Client: What is the target, and where does the binder sit?

Consultant: The target is a Nudix hydrolase domain-containing protein from Mycoplasmatota, possibly just one domain of it. The site is a strand near the end of its chain, together with neighbouring helices and loops. All structures and changes in binding here are computed, not measured.

Client: The target sequence is: MFKYTLAFLVRKNEILVINRNKSPWMGSWNGLGGKIHEDETPLSCVYREVFEETGLNLDINKFIFKGCVTWNVFNANGQGLYIYIYHLDHNFEFITPKKVDEGILDFKDIKWLSDFDNEGVAKNIPCFLPKIMSDKKLYEFECIFKDKILIKVNVKEGSTCLNLSSQQL

The starting design, a 71-residue minibinder, is: GPLRVLEISVTVTQRPGESDEEFAARARRTLYEAARDILGNVLQIKILRQYVNDEGNIVIDARVLAERRRR

In silico complex, binder last:
Amino acid sequence: MFKYTLAFLVRKNEILVINRNKSPWMGSWNGLGGKIHEDETPLSCVYREVFEETGLNLDINKFIFKGCVTWNVFNANGQGLYIYIYHLDHNFEFITPKKVDEGILDFKDIKWLSDFDNEGVAKNIPCFLPKIMSDKKLYEFECIFKDKILIKVNVKEGSTCLNLSSQQL
Amino acid sequence: GPLRVLEISVTVTQRPGESDEEFAARARRTLYEAARDILGNVLQIKILRQYVNDEGNIVIDARVLAERRRR
Repeated sequence: MFKYTLAFLVRKNEILVINRNKSPWMGSWNGLGGKIHEDETPLSCVYREVFEETGLNLDINKFIFKGCVTWNVFNANGQGLYIYIYHLDHNFEFITPKKVDEGILDFKDIKWLSDFDNEGVAKNIPCFLPKIMSDKKLYEFECIFKDKILIKVNVKEGSTCLNLSSQQL
Repeated sequence: GPLRVLEISVTVTQRPGESDEEFAARARRTLYEAARDILGNVLQIKILRQYVNDEGNIVIDARVLAERRRR
């Protein structure tokens, strides 16, 4: 079971992202989410983290599981993210940029977030974001970095990463 | 514009009722779609290898040349 979740709240062609003021994941724009607690499902974690980070009380049943992402093993075991998307209304009113306790929230264009050369964005987002936005299938992505440079992406059709009998598949 | 090279591997599972020829064709299409979705303006795809793994899935490894995205 992976340790983290990632959630993208989509409004038209933009995503609500956070630039966190504390480790881990400090200093770059990234999806909402965080570490899964003991006794917590990935879905309940996404719901809780979105509420904690934004103050938005969204419908837990409308989060869509999109697969998972891992990256080179630095080893370890359990290094990966469960990915969720939530579609907001196109005219959803949430004024940004907005300072919150955890950092700064802002809506960013999906193409801006997907640019491999964008040093303002977490390095693994361009590997998977375009595909999960364009395709309804589930995928597992593995990002292979060498010296902080992305050199390979492994894409597996289907998803076995969320293998709990009570979870979505 | 500036160029990017990335290796992409896809692993594809045969669907119920899919012939082997349909399976292989869909696996290659899945690779091309992944390359386009991940990298955008794809200029060249070089298939490095294609094989069936221990689970009966087709694996295709490729090297992809693309133009970097512009905003």

How do they fit together?

Consultant: The binder's first strand pairs with the target strand running from Leu150 to Glu157, through backbone hydrogen bonds. Its first helix lies alongside, near the target's Phe116 and Lys131, and its tail reaches the target's Asp115 and Asp117. Each variant is built on the best design so far and compared with it.

Client: What does T13R do, in the loop after the binder's first strand?

Consultant: It is predicted to be neutral. Thr13 and Arg13 both make a backbone hydrogen bond to the target's Glu157, and the new positive charge finds no steady partner.

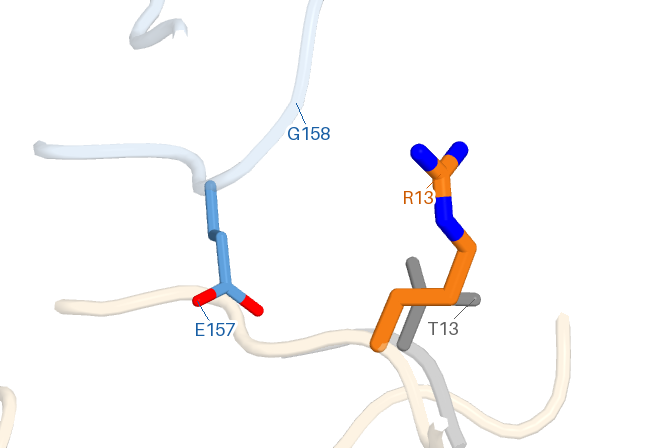
T13R near the target's Glu157 and Gly158, with the old side chain gray, the new one orange and target residues blue. Throughout, dashed lines are the polar contacts of just the one model drawn; the discussion ignores those that don't recur across predictions.

Client: And V10I, within that strand?

Consultant: The variant ranks about the same. Val10 only grazes the target's Val155, and the slightly larger isoleucine gets no more purchase.

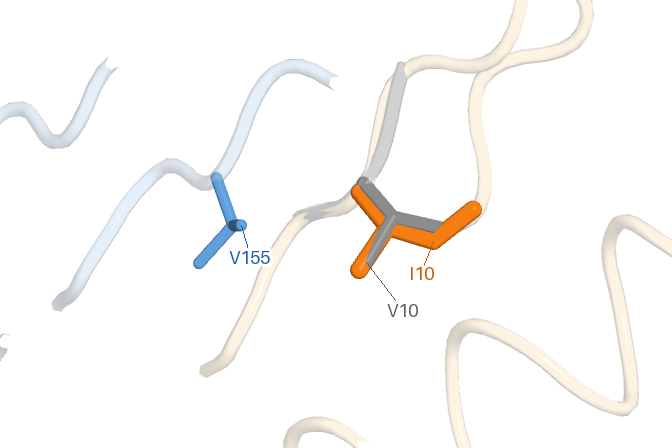
V10I beside the target's Val155.

Client: What about R4A, near the strand's beginning?

Consultant: Predicted affinity decreases. Arg4 rests against the target's Phe116 and forms a salt bridge with Asp117, while alanine is too short to hold either. The binder's Leu39 also loses Phe116, so the cost probably comes from loosening this end of the interface.

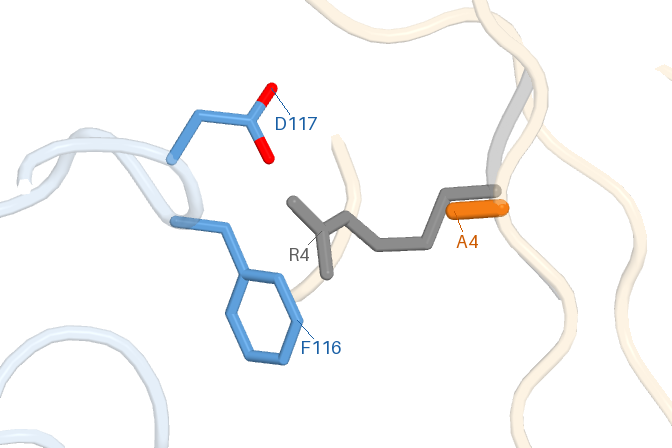
R4A with the target's Phe116 and Asp117.

Client: How does A34W fare, in the first helix?

Consultant: It scores level with the starting design. Ala34 touches the target's Lys131, and tryptophan extends to Tyr139, Val155, Lys156 and Glu157. However, Glu157 loses its backbone hydrogen bond with the binder's Thr11 and its salt bridge with Arg26. The gains and losses may cancel.

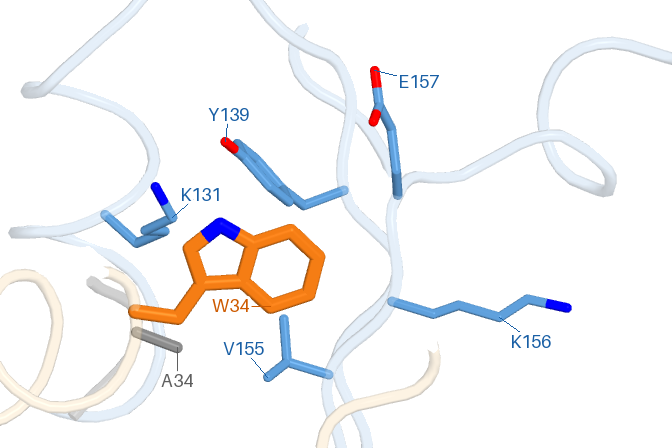
A34W among the target's Lys131, Tyr139, Val155, Lys156 and Glu157.

Client: Suppose R4N and S9V in the first strand are combined with R68K in the tail?

Consultant: That variant ranks better and becomes the best design so far. Asn4 stays against the target's Phe116 and holds Asp117 by a hydrogen bond in place of a salt bridge. Val9 keeps serine's backbone bonds to Val153 and Val155 and its contact with Asn154. Lys68 touches Asp117 without arginine's salt bridge.

The binder's Glu7 and Glu33 also gain salt bridges, to the target's Lys152 and Lys131 respectively. Valine's preference for strands may help, but no swap can take the credit alone. All three carry forward.

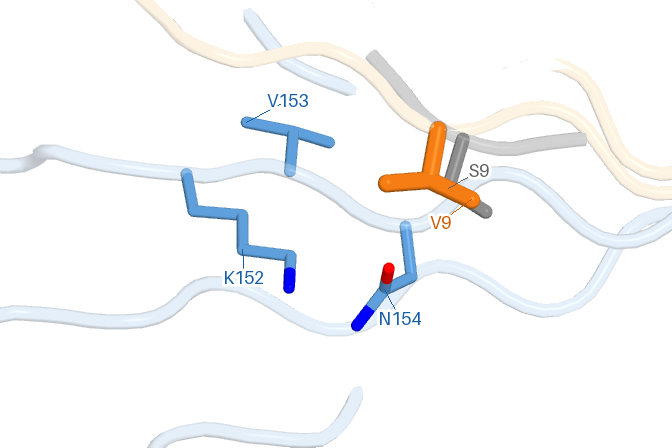
S9V beside the target's Lys152, Val153 and Asn154.

Client: What happens with I38F, in the first helix?

Consultant: It is predicted to be deleterious. Ile38 nestles against the target's Phe116, Cys127 and Val153. Phenylalanine reaches Phe141 and Val155 but gives up Phe116. Both side chains are hydrophobic, so the branched isoleucine probably has the more suitable shape.

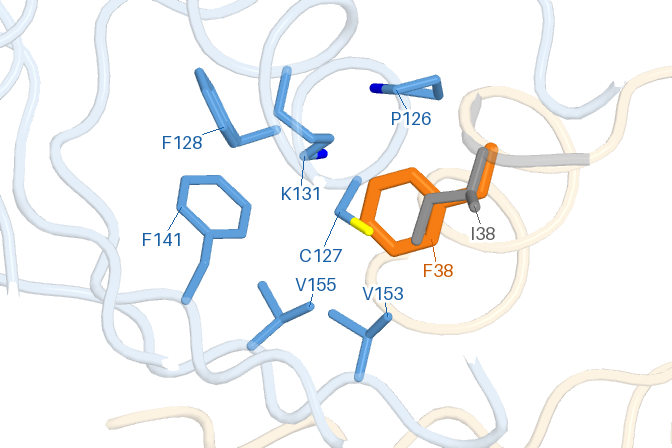
I38F with the target's Cys127, Phe141, Val153 and Val155.

Client: And the loop swap T13R on this newer background?

Consultant: Predicted affinity is again essentially unchanged. Either residue makes the backbone hydrogen bond to the target's Glu157, which suggests that the side chain matters little to it.

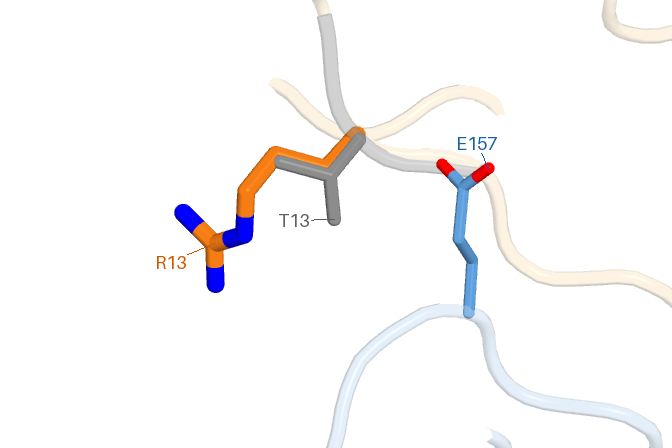
T13R next to the target's Glu157.

Client: How does V9Q compare, in the first strand?

Consultant: It ranks alongside the best design so far, so Val9 stays. Glutamine keeps the backbone pairing with the target's Val153 and Val155 and the contact with Asn154, while the target's Lys152 changes salt-bridge partner from the binder's Glu7 to Asp61. This position does not seem to require a hydrophobic residue.

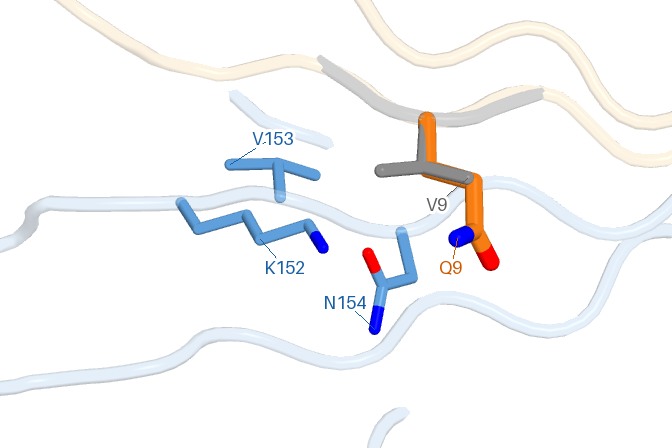
V9Q alongside the target's Lys152, Val153 and Asn154.

Client: What of D37E, in the first helix?

Consultant: The swap is predicted to be neutral. Like aspartate, glutamate leans on the target's Pro130 and forms a salt bridge with Lys131. That flexible lysine can apparently accommodate either length of acid.

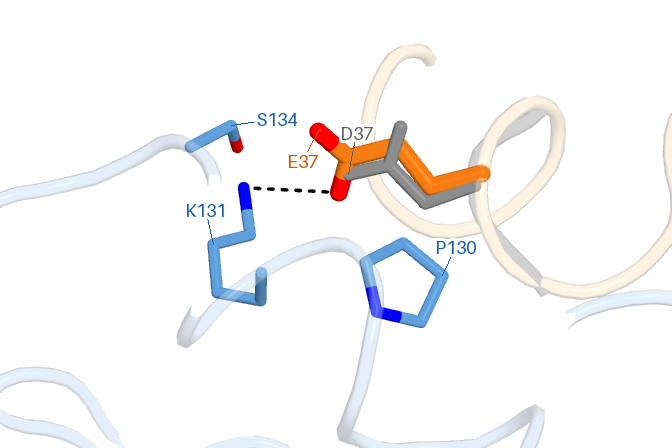
D37E near the target's Pro130, Lys131 and Ser134.

Client: Take N4I in the strand, T13K in the loop and L39I in the helix together. What results?

Consultant: The variant scores far below the best design so far. Ile4 cannot make asparagine's hydrogen bond to the target's Asp117, and both Ile4 and Ile39 only skim Phe116, where their predecessors sat firmly. Lys13 loses the backbone bond to Glu157. Since arginine is tolerated at position 13, the weakened hold on Phe116 and Asp117 is the likelier cause, though the swaps are not separated.

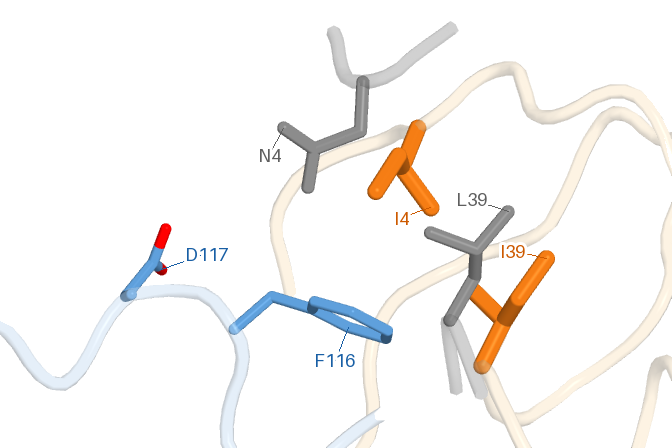
N4I and L39I by the target's Phe116 and Asp117.

Client: And Q50E, in the binder's second strand?

Consultant: It ranks about the same. Neither glutamine nor glutamate makes lasting contact with the target, so the added charge has little to act on.

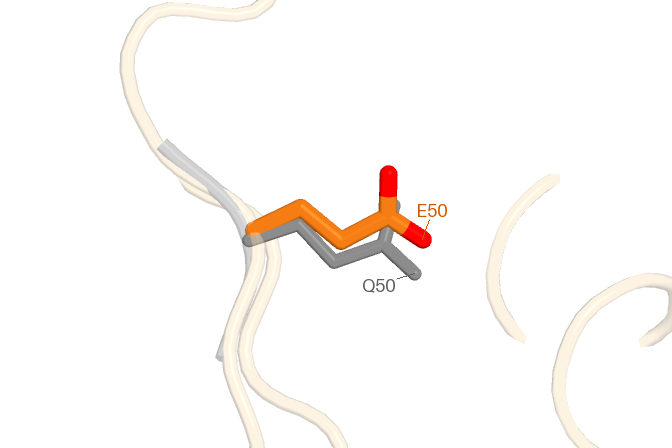
Q50E, with no target residue close enough to be drawn.

Client: What does L6A do, in the first strand?

Consultant: Predicted affinity decreases. Leu6 lies against the target's Phe116 and the stretch from Leu150 to Val153, whereas alanine keeps only Ile151. The binder's Asn4 and Leu39 also let go of Phe116, and Asn4 loses its bond to Asp117. Leucine's hydrophobic bulk seems to support this whole cluster.

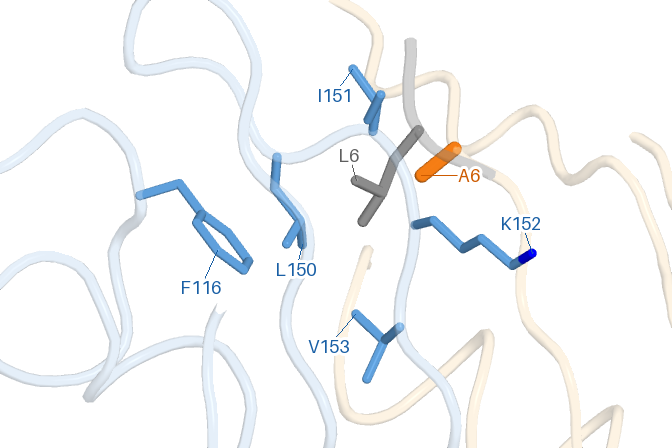
L6A with the target's Phe116, Leu150, Ile151, Lys152 and Val153.

Client: How about I8L in the strand, with D37F and I38Y in the helix?

Consultant: This variant ranks far worse. No reliable binding arrangement emerges, so its new contacts cannot be described. Ile8 only brushes the target's Val153 beforehand, but D37F removes an acid paired with Lys131, and I38Y puts a large ring where phenylalanine is already unfavorable. Either helix swap could contribute, and I8L cannot be excluded.

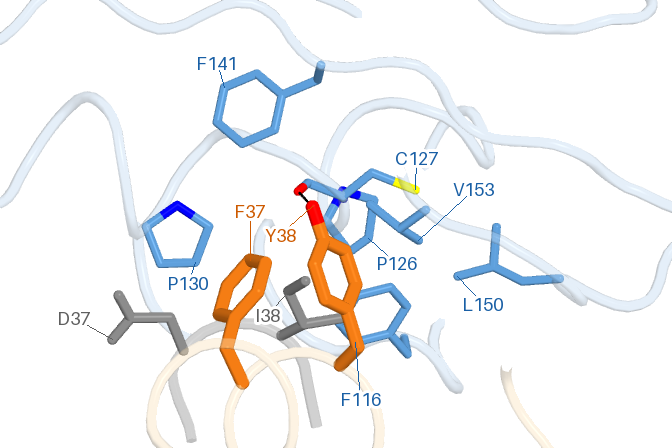
I38Y and D37F with target residues including Phe116, Cys127, Pro130 and Val153.

Client: And E7A in the strand, L39F in the helix and K68G in the tail?

Consultant: Together they are predicted to be strongly deleterious. Ala7 preserves the backbone pairing with the target's Ile151 and Val153 but loses the salt bridge to Lys152. Phe39 contacts Val153 instead of Phe116, and Gly68 leaves Asp117. The binder's Asn4 also loses Phe116 and Asp117. That loop may again be the weak point, but the blame cannot be divided.

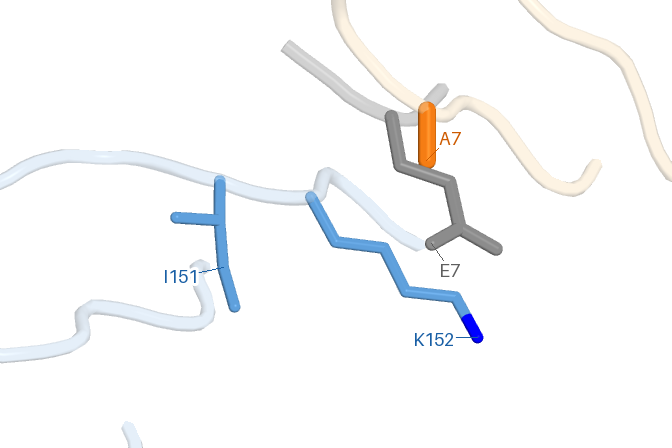
E7A beside the target's Ile151 and Lys152.

Client: What if the strand reverts through N4R and V9S, with D37E in the helix?

Consultant: Predicted affinity decreases sharply. Arg4 touches the target's Phe116 and forms a salt bridge with Asp117, Ser9 keeps the strand pairing, and Glu37 holds Lys131 while trading Pro130 for Ser134. Salt bridges from the binder's Glu7 to Lys152 and Arg69 to Asp115 disappear, yet the contacts hardly explain so large a drop. Because D37E alone is neutral, the result suggests that Asn4, Val9 or both are worth keeping.

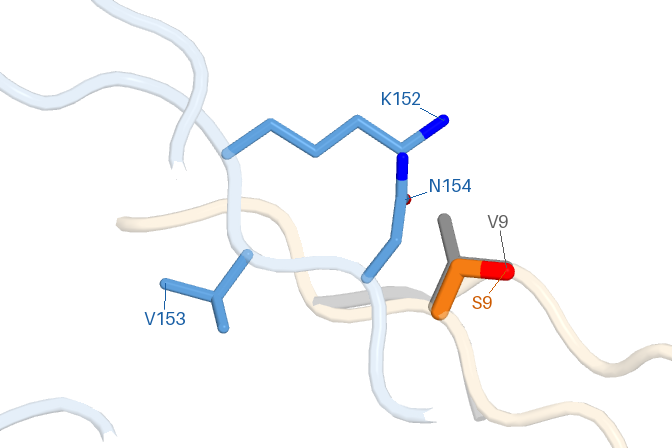
V9S next to the target's Lys152, Val153 and Asn154.

Client: Where does a variant with L6A and V9I in the strand and I38L in the helix land?

Consultant: It scores far below the best design so far. Its placement on the target is too uncertain to read contacts from. Leu6 and Ile38 normally share the target's Phe116 and Val153, so changing both may undermine that hydrophobic patch. L6A is deleterious alone, while the separate effects of V9I and I38L are unknown.

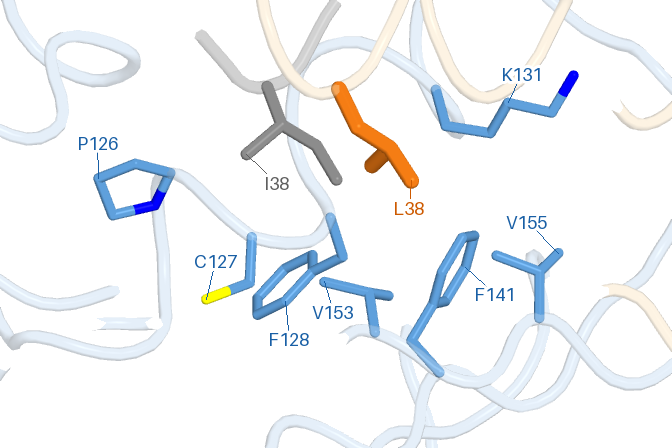
I38L with target residues including Cys127, Phe141, Val153 and Val155.

Client: What about R15E, in the loop after the first strand?

Consultant: It is predicted to be beneficial and carries forward into the best design so far. Arg15 sits close to the target's Lys137, positive against positive, while Glu15 forms a salt bridge with it. No other contact changes, so turning repulsion into attraction is the likely reason.

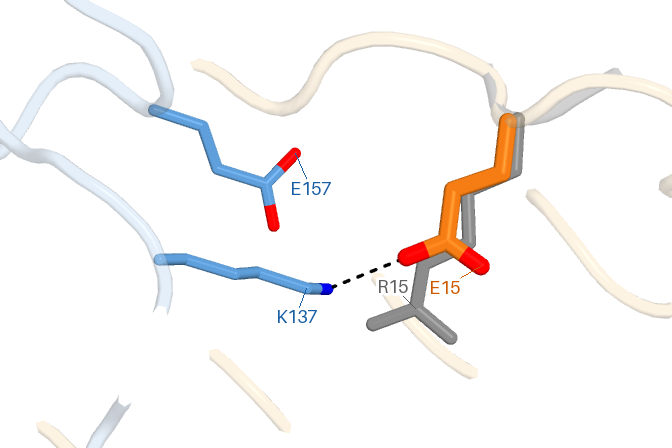
R15E near the target's Lys137 and Glu157.

Client: And V12H, at the end of that strand?

Consultant: The variant ranks far worse. Val12 hardly reaches the target's Glu157, and histidine presses against both it and Tyr139. Meanwhile the binder's Leu6 loses Phe116, and Asp37 loses its salt bridge with Lys131. The larger, more polar ring may shift the binder at the expense of more useful contacts.

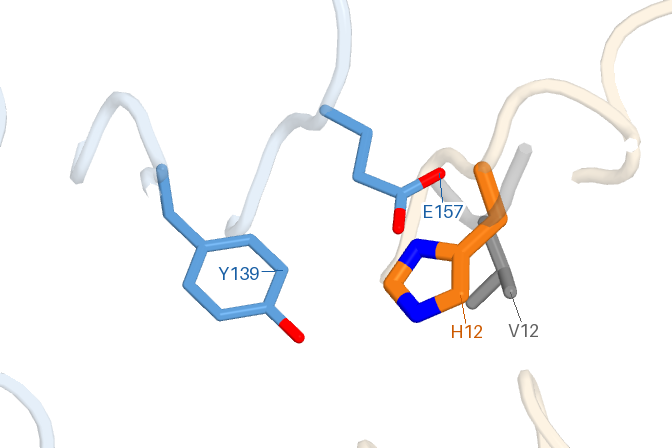
V12H with the target's Tyr139 and Glu157.

Client: Which design is best overall?

Consultant: The one carrying R4N, S9V, R15E and R68K. It ranks far better than the start, and its interface is predicted with confidence.

Its sequence is: GPLNVLEIVVTVTQEPGESDEEFAARARRTLYEAARDILGNVLQIKILRQYVNDEGNIVIDARVLAEKRRR

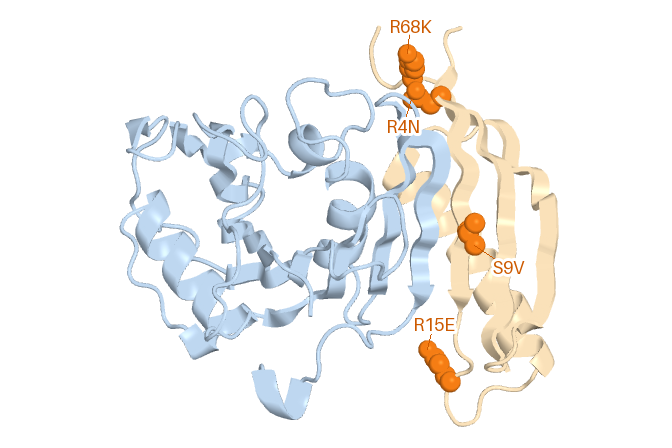
The whole final complex, with the target pale blue, the binder pale orange and side chains that differ from the start as orange spheres.

Client: So what does this target want from a binder?

Consultant: The predictions favor a strand that pairs with the target's Ile151 to Glu157 through the backbone of binder positions 7, 9 and 11. Valine or glutamine suits position 9. Beside that strand, the binder's Leu6, Ile38 and Leu39 form a hydrophobic cluster around the target's Phe116, with direct support for leucine over alanine at 6 and isoleucine over phenylalanine at 38. Position 4 appears to need a polar side chain, such as asparagine, that reaches both Phe116 and Asp117.

Around the rim, acids complement the target's lysines. The clearest case is the binder's Glu15 facing Lys137, with Glu7 near Lys152, and Glu33 and either acid at 37 near Lys131. Binder positions 10, 13 and 50 tolerate their single swaps without gain.

The predictions disfavor alanine at binder positions 4 or 6, an aromatic ring at 38, histidine at 12 and a positive charge facing the target's Lys137. Extra bulk brings no predicted gain here when it displaces existing contacts, and those around the target's Phe116 look the most important to preserve.